Side chains at the interface of a minibinder and a LytTR-type domain protein

The starting design is a 71-residue minibinder that sits against an HTH LytTR-type domain-containing protein from Chitinophaga.

Starting design: SEYWFYRFRTKSGKKYNIVADEKLSEEELEEIIEVVEEGEKIESEKEMKAFVKREGRKRLKEIVKRRKENQ

Target, possibly one domain of the full protein: MSSQVVILVEASGGCSRIITREGTYLVSSNLSQLEEQLPVALFCRVHRSYIVALESITSVTENSVKVLDREIPLSRTYAEQLFSRLLIIF

Co-folded model of the target and the binder:
């Protein structure tokens, strides 16, 4: 039985799409409910429609994060939360 | 601007995420890991972050300076 590591969660109507390296799964929980369930040390809300795994981020800009070769929007509301969790050298 | 993520585990076993405004070479990353390990002696998280930022920038500038002097 293989375990799957969540990389990205995307809002999809009233449901959520959970994205792993092995597949995409639709679940009935909304993003806010999943945010409460996911380990806070490993995940960060970056947009009203997106939660990302910190270990899966390759780069960021002022308004986006790159995960799985995708540019995921980073809203200003959530940017402070993301950067507060990082050591900054610049 | 784009910022680059680096992840590592120090000898203490703790994991860190750092963000830099340029891609780091292996030498540069090794210097930053040393700075973080030095910073682990600091009990205040705020002071540790400030120390890492200050000393990390200093170490990176010193590497660039040495590379220019070796030309």
């Amino acid at each position: 039985m293989s375990s799957q590591v969540v990389i990205l969660v995307e809002a999809s109507g009233g449901c959520s799409r959970i994205i792993t390296r092995e597949g995409t799964y639709l679940v009935s929980s909304n993003l806010s409910q999943l945010e409460e369930q996911l380990p806070v040390a490993l995940f960060c809300r970056v947009h009203r429609s997106y939660i990302v795994a910190l270990e899966s981020i390759t780069s960021v800009t002022e308004n986006s994060v790159k995960v799985l070769d995708r540019e995921i929007p980073l809203s200003r509301t959530y940017a402070e939360q993301l950067f507060s969790r990082l050591l900054i050298i610049f | 601007s784009e910022y680059w993520f680096y992840r590592f585990r120090t000898k203490s076993g703790k994991k860190y995420n750092i963000v830099a405004d340029e891609k780091l070479s292996e030498e540069e990353l090794e210097e930053i890991i040393e700075v973080v390990e030095e910073g682990e002696k600091i009990e205040s998280e705020k002071e540790m972050k400030a120390f890492v930022k200050r000393e990390g920038r200093k170490r990176l500038k010193e590497i660039v300076k040495r590379r220019k002097e070796n030309q």

Every structure and outcome here is a prediction, and binding has not been measured.

The binder's first strand makes backbone hydrogen bonds with target Val60, and its second with target Leu87 and Ile89. Its helices also lean on the target's hydrophobic tail, a loop ending at Phe90. Each variant edits the binder and is compared with the parent, the best design so far.

Q: What does D21H do in the loop after the second strand?

A: The modelled interaction gets weaker. Binder Asp21 rests against target Phe90, but the histidine variant cannot be placed reliably, so contacts offer no explanation. The parent stays.

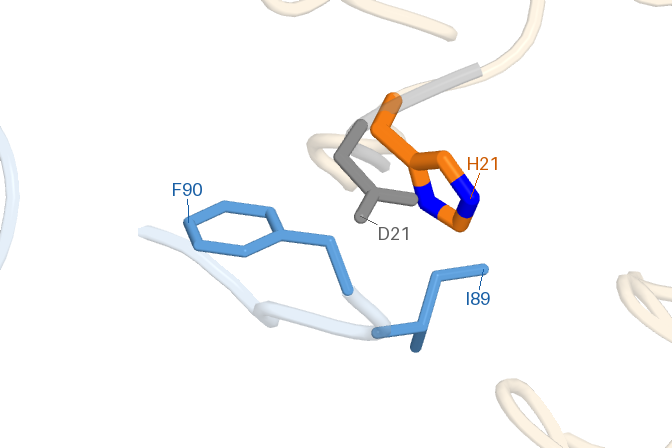
D21H beside target Ile89 and Phe90, with the old side chain gray, the new one orange and target residues blue. Each close-up shows one of several predicted models, with close polar atoms joined by dashes; the description keeps to bonds found in a majority of the models.

Q: How does V19L, in the second strand, fare?

A: It strengthens the modelled interaction and becomes the parent. Binder Val19 touches target Leu86 and Phe90. Leucine keeps those contacts and the backbone pairing, and also reaches target Val60 and Phe83. Although the first strand gives up some contacts, the longer side chain seems to fill this hydrophobic patch better.

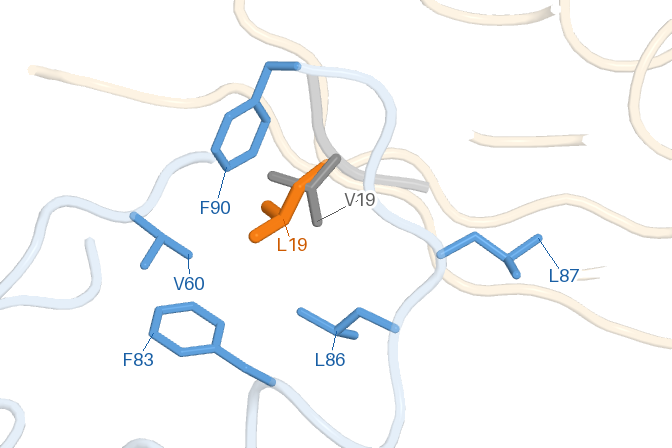
V19L among target Val60, Phe83, Leu86, Leu87 and Phe90.

Q: What happens when I18T comes with L60F?

A: The modelled interaction becomes far weaker, and neither edit is kept. In the parent, binder Ile18 lies against target Leu87 and Ile89, and binder Leu60, in the second helix, meets that same isoleucine. The variant has no dependable pose. Threonine's polarity or phenylalanine's bulk could be responsible.

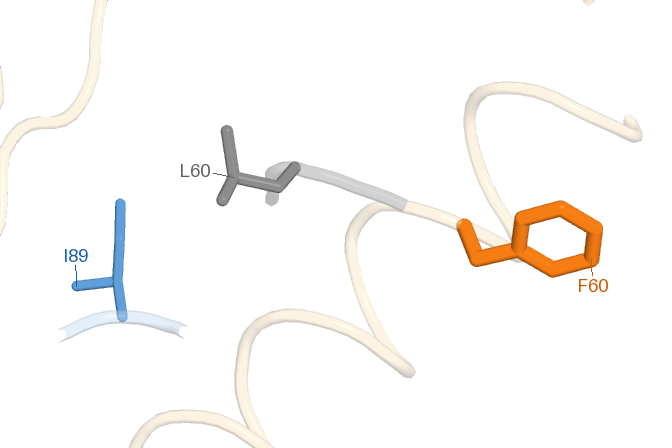
L60F near target Ile89, with the variant laid onto the parent's pose.

Q: And I18L together with D21P?

A: The modelled interaction gets stronger, and both edits carry forward. Binder Leu18 still covers target Leu87 and Ile89, while the proline keeps target Phe90 and adds Ile89, which binder Leu60 releases. Proline may offer a firmer, less polar loop, but neither edit is tested alone.

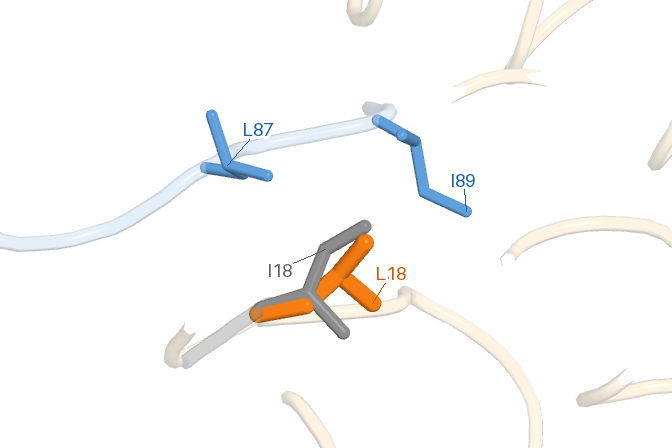
I18L beside target Leu87 and Ile89.

Q: What follows from R57P in the second helix?

A: The modelled interaction is about the same, so the parent stays. Binder Arg57 lies along target Ile89 and Phe90, whereas proline reaches only Ile89. Proline usually strains a helix; new hydrogen bonds from binder Arg7 to the target backbone may offset any cost.

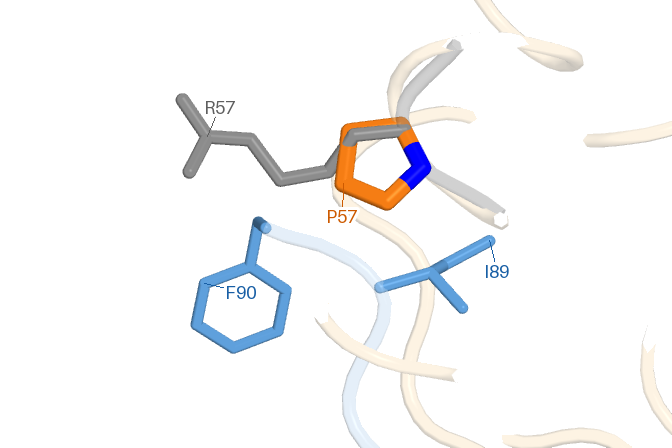
R57P beside target Ile89 and Phe90.

Q: Suppose Y3L, L19V and K49G arrive together?

A: A far weaker modelled interaction results, and all are dropped. Binder Val19 loses target Val60 and Phe83, although binder Leu3 picks them up. Glycine removes the hydrogen bond from binder Lys49 to the backbone of target Ser84. The earlier V19L result suggests that returning to valine accounts for some of the loss.

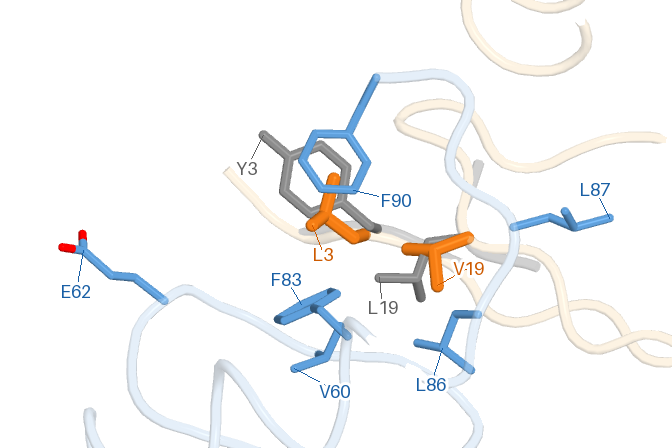
L19V and Y3L with target Val60, Phe83, Leu86 and Phe90.

Q: What does L19M do on its own?

A: It makes the modelled interaction far weaker, so leucine stays. Methionine touches the same target residues and keeps the backbone pairing, and small shifts elsewhere hardly explain the drop. Perhaps branched leucine fits the patch better than a flexible, unbranched chain.

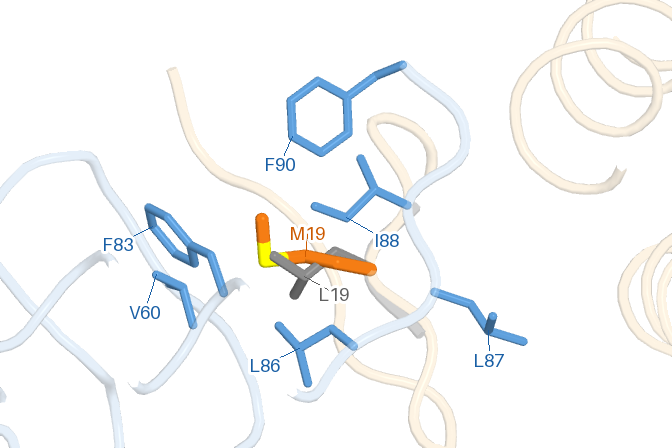
L19M among target Val60, Phe83, Leu86 and Phe90.

Q: What about S1Q, W4Y and R7N, near the binder's N terminus?

A: The modelled interaction grows stronger, making this the parent. Binder Gln1 loses a backbone hydrogen bond to target Glu62, and binder Tyr4 only grazes target Ser59, where tryptophan packs. Binder Asn7 keeps target Glu55 but leaves Leu54. Meanwhile, binder Lys15 regains the salt bridge with target Glu55 seen in the starting design. Shortening the arginine may make room for it, though no edit can be credited separately.

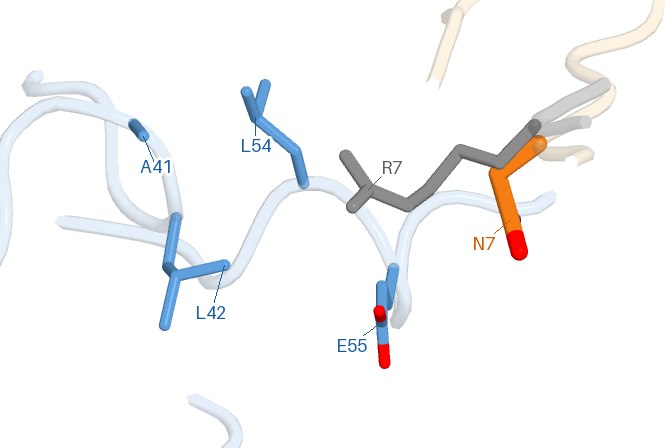
R7N near target Ala41, Leu42, Leu54 and Glu55.

Q: How does an aromatic ring, R57Y, compare?

A: The modelled interaction holds about level, and arginine remains. Tyrosine meets target Ile89 and Phe90 just as arginine does, suggesting that this contact needs no positive charge.

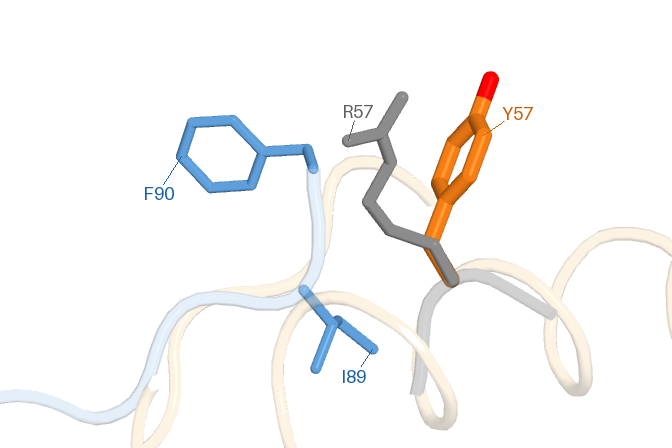
R57Y beside target Ile89 and Phe90.

Q: What comes of combining E2D, Y3F and A20E?

A: The modelled interaction weakens sharply, and the parent stays. Binder Glu2 hydrogen-bonds to target Ser59 and forms a salt bridge with target Lys66, binder Tyr3 touches target Phe90, and binder Ala20 touches target Ile89. The variant's placement is uncertain. A charge beside the hydrophobic tail is a plausible cause, but so is aspartate's shorter reach or the missing tyrosine hydroxyl.

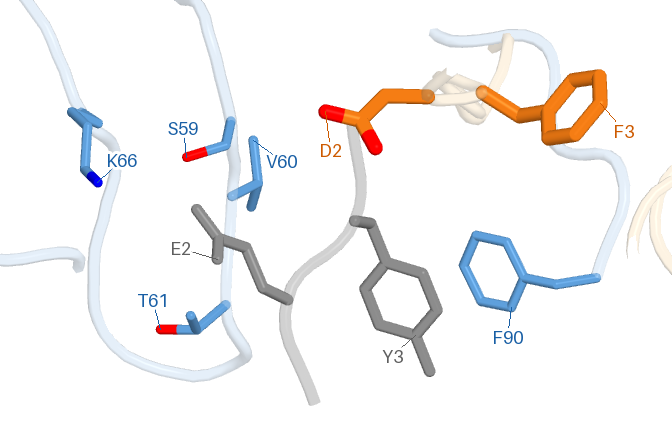
Y3F and E2D laid onto the parent's pose, near target Ser59, Val60, Thr61, Lys66 and Phe90.

Q: Where do N17Y and V52I lead?

A: There is little change in the modelled interaction, and neither is kept. Binder Tyr17 retains the backbone pairing with target Leu87 and adds packing against target Leu54 and Leu86. Binder Ile52 meets target Leu87 as valine does, while binder Lys53 loses target Ile88. Extra contact need not bring a net gain.

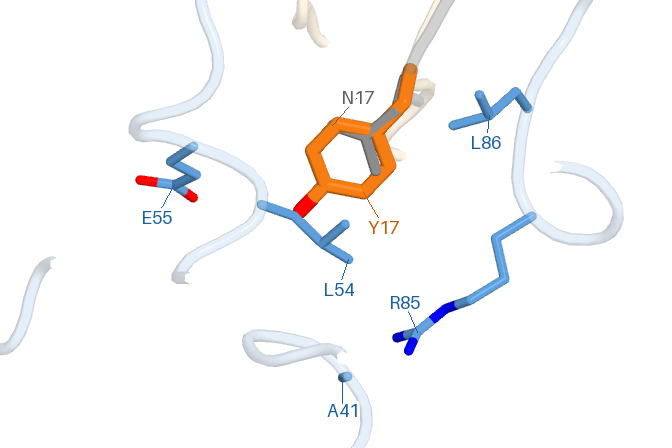
N17Y near target Leu54, Glu55, Arg85 and Leu86.

Q: What if charges move, with R9E, Y16R and K53R?

A: The modelled interaction is essentially unchanged, as is the choice of parent. Binder position 9 has no lasting target contact either way. Binder Arg16 replaces tyrosine against target Leu87, presumably using its hydrocarbon stem. Binder Arg53 keeps target Ile88 and adds a hydrogen bond to the backbone of target Phe90, without evident benefit in this combination.

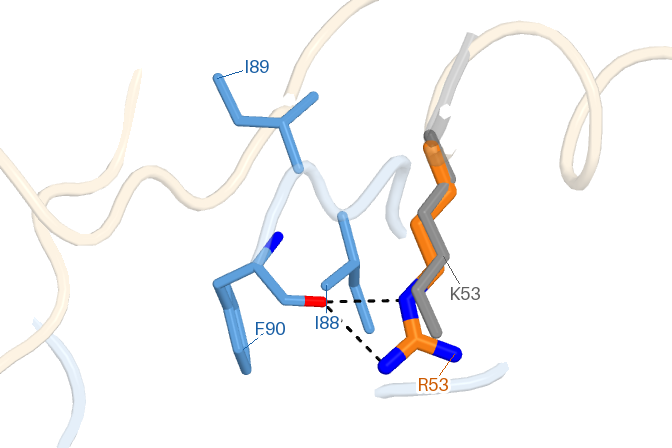
K53R beside target Ile88, Ile89 and Phe90.

Q: What is the effect of G56V in the second helix?

A: The modelled interaction gets much weaker, so glycine stays. Binder Gly56 just brushes target Ile89, and with valine no reliable arrangement emerges. There may be no room for a branched side chain where the helix approaches the tail.

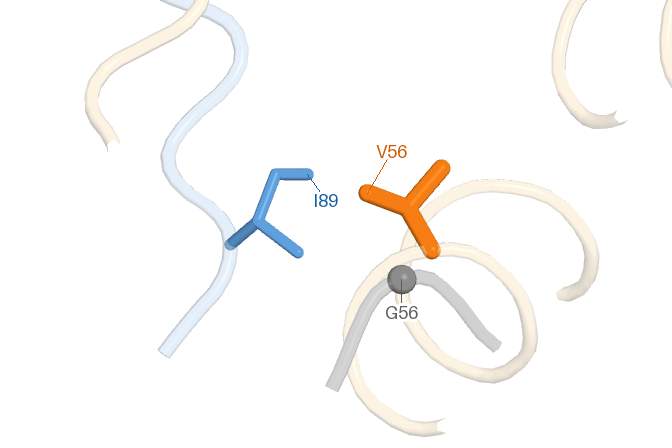
G56V near target Ile89.

Q: And V52S, a turn earlier in that helix?

A: Serine leaves the modelled interaction far weaker and is not kept. Binder Val52 presses against target Leu87, whereas serine only skims target Leu87 and Ile89. A small polar group probably covers this hydrophobic surface poorly.

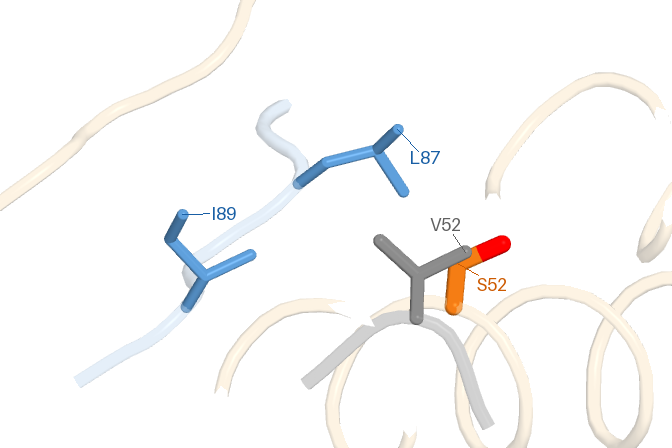
V52S near target Leu87 and Ile89.

Q: How do K15Y and L18F behave as a pair?

A: They greatly weaken the modelled interaction, and the parent stands. Tyrosine forfeits the salt bridge to target Glu55. Binder Phe18 still touches target Leu87 and Ile89, but binder Ala20 and Ile32 lose that isoleucine. This variant alone cannot separate the effects.

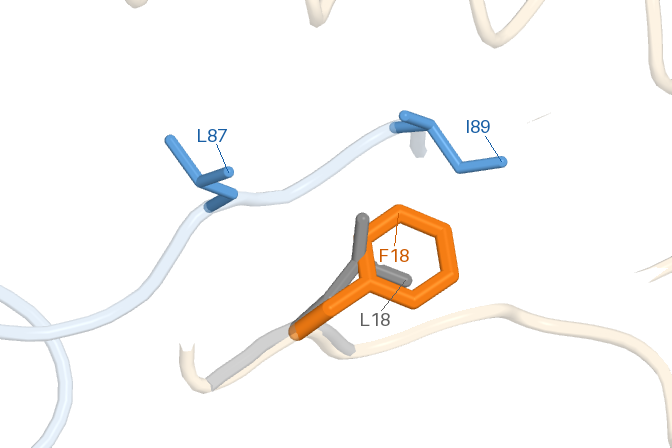
L18F, from the paired variant, beside target Leu87 and Ile89.

Q: What does L18F do alone?

A: Again the modelled interaction is far weaker, so this edit suffices for a large loss, and leucine stays. Target Ile89 gains binder Lys53 and Leu60 as neighbours, but loses binder Ala20, Ile32 and its backbone pairing with binder Leu19. The ring appears to push the tail out of place.

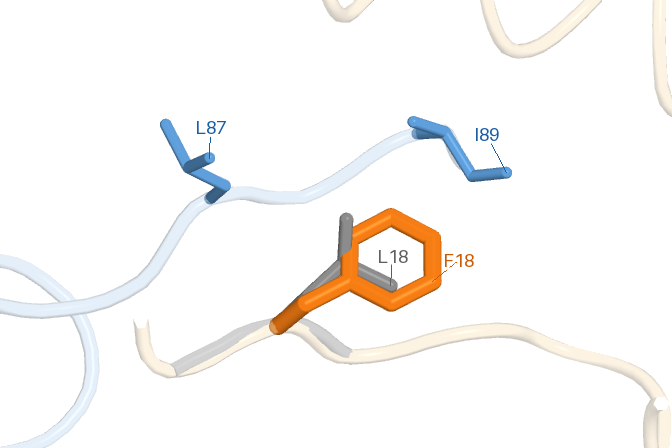
L18F alone beside target Leu87 and Ile89.

The best design overall carries S1Q, W4Y, R7N, I18L, V19L and D21P. Its interface is predicted with confidence, and its modelled interaction is far stronger than the starting design's.

Final design: QEYYFYNFRTKSGKKYNLLAPEKLSEEELEEIIEVVEEGEKIESEKEMKAFVKREGRKRLKEIVKRRKENQ

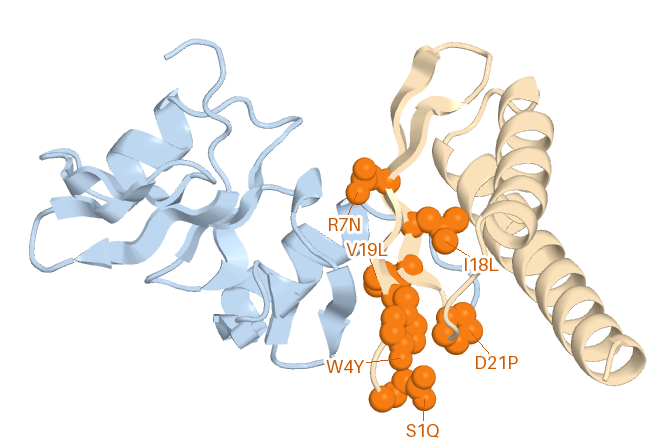
The final complex, with the target pale blue, the binder pale orange and side chains that differ from the start as orange spheres.

The predictions favor a binder whose strands pair with target Thr58, Val60, Leu87 and Ile89, backed by closely fitted hydrophobic side chains. At binder position 19 they prefer leucine, which reaches target Val60, Phe83, Leu86 and Phe90, over valine or methionine. Binder Phe5 covers the adjoining patch, while binder Leu18, Ala20, Pro21 and Val52 enclose the tail. At the polar edge, the best design pairs binder Glu2 with target Lys66, and binder Lys15 with target Glu55.

Binder position 57 tolerates very different side chains, and positions 16, 17 and 53 accept the changes tried in combination. The predictions argue against crowding the tail with phenylalanine at binder position 18 or valine in place of binder Gly56, and against uncovering it with serine at binder position 52.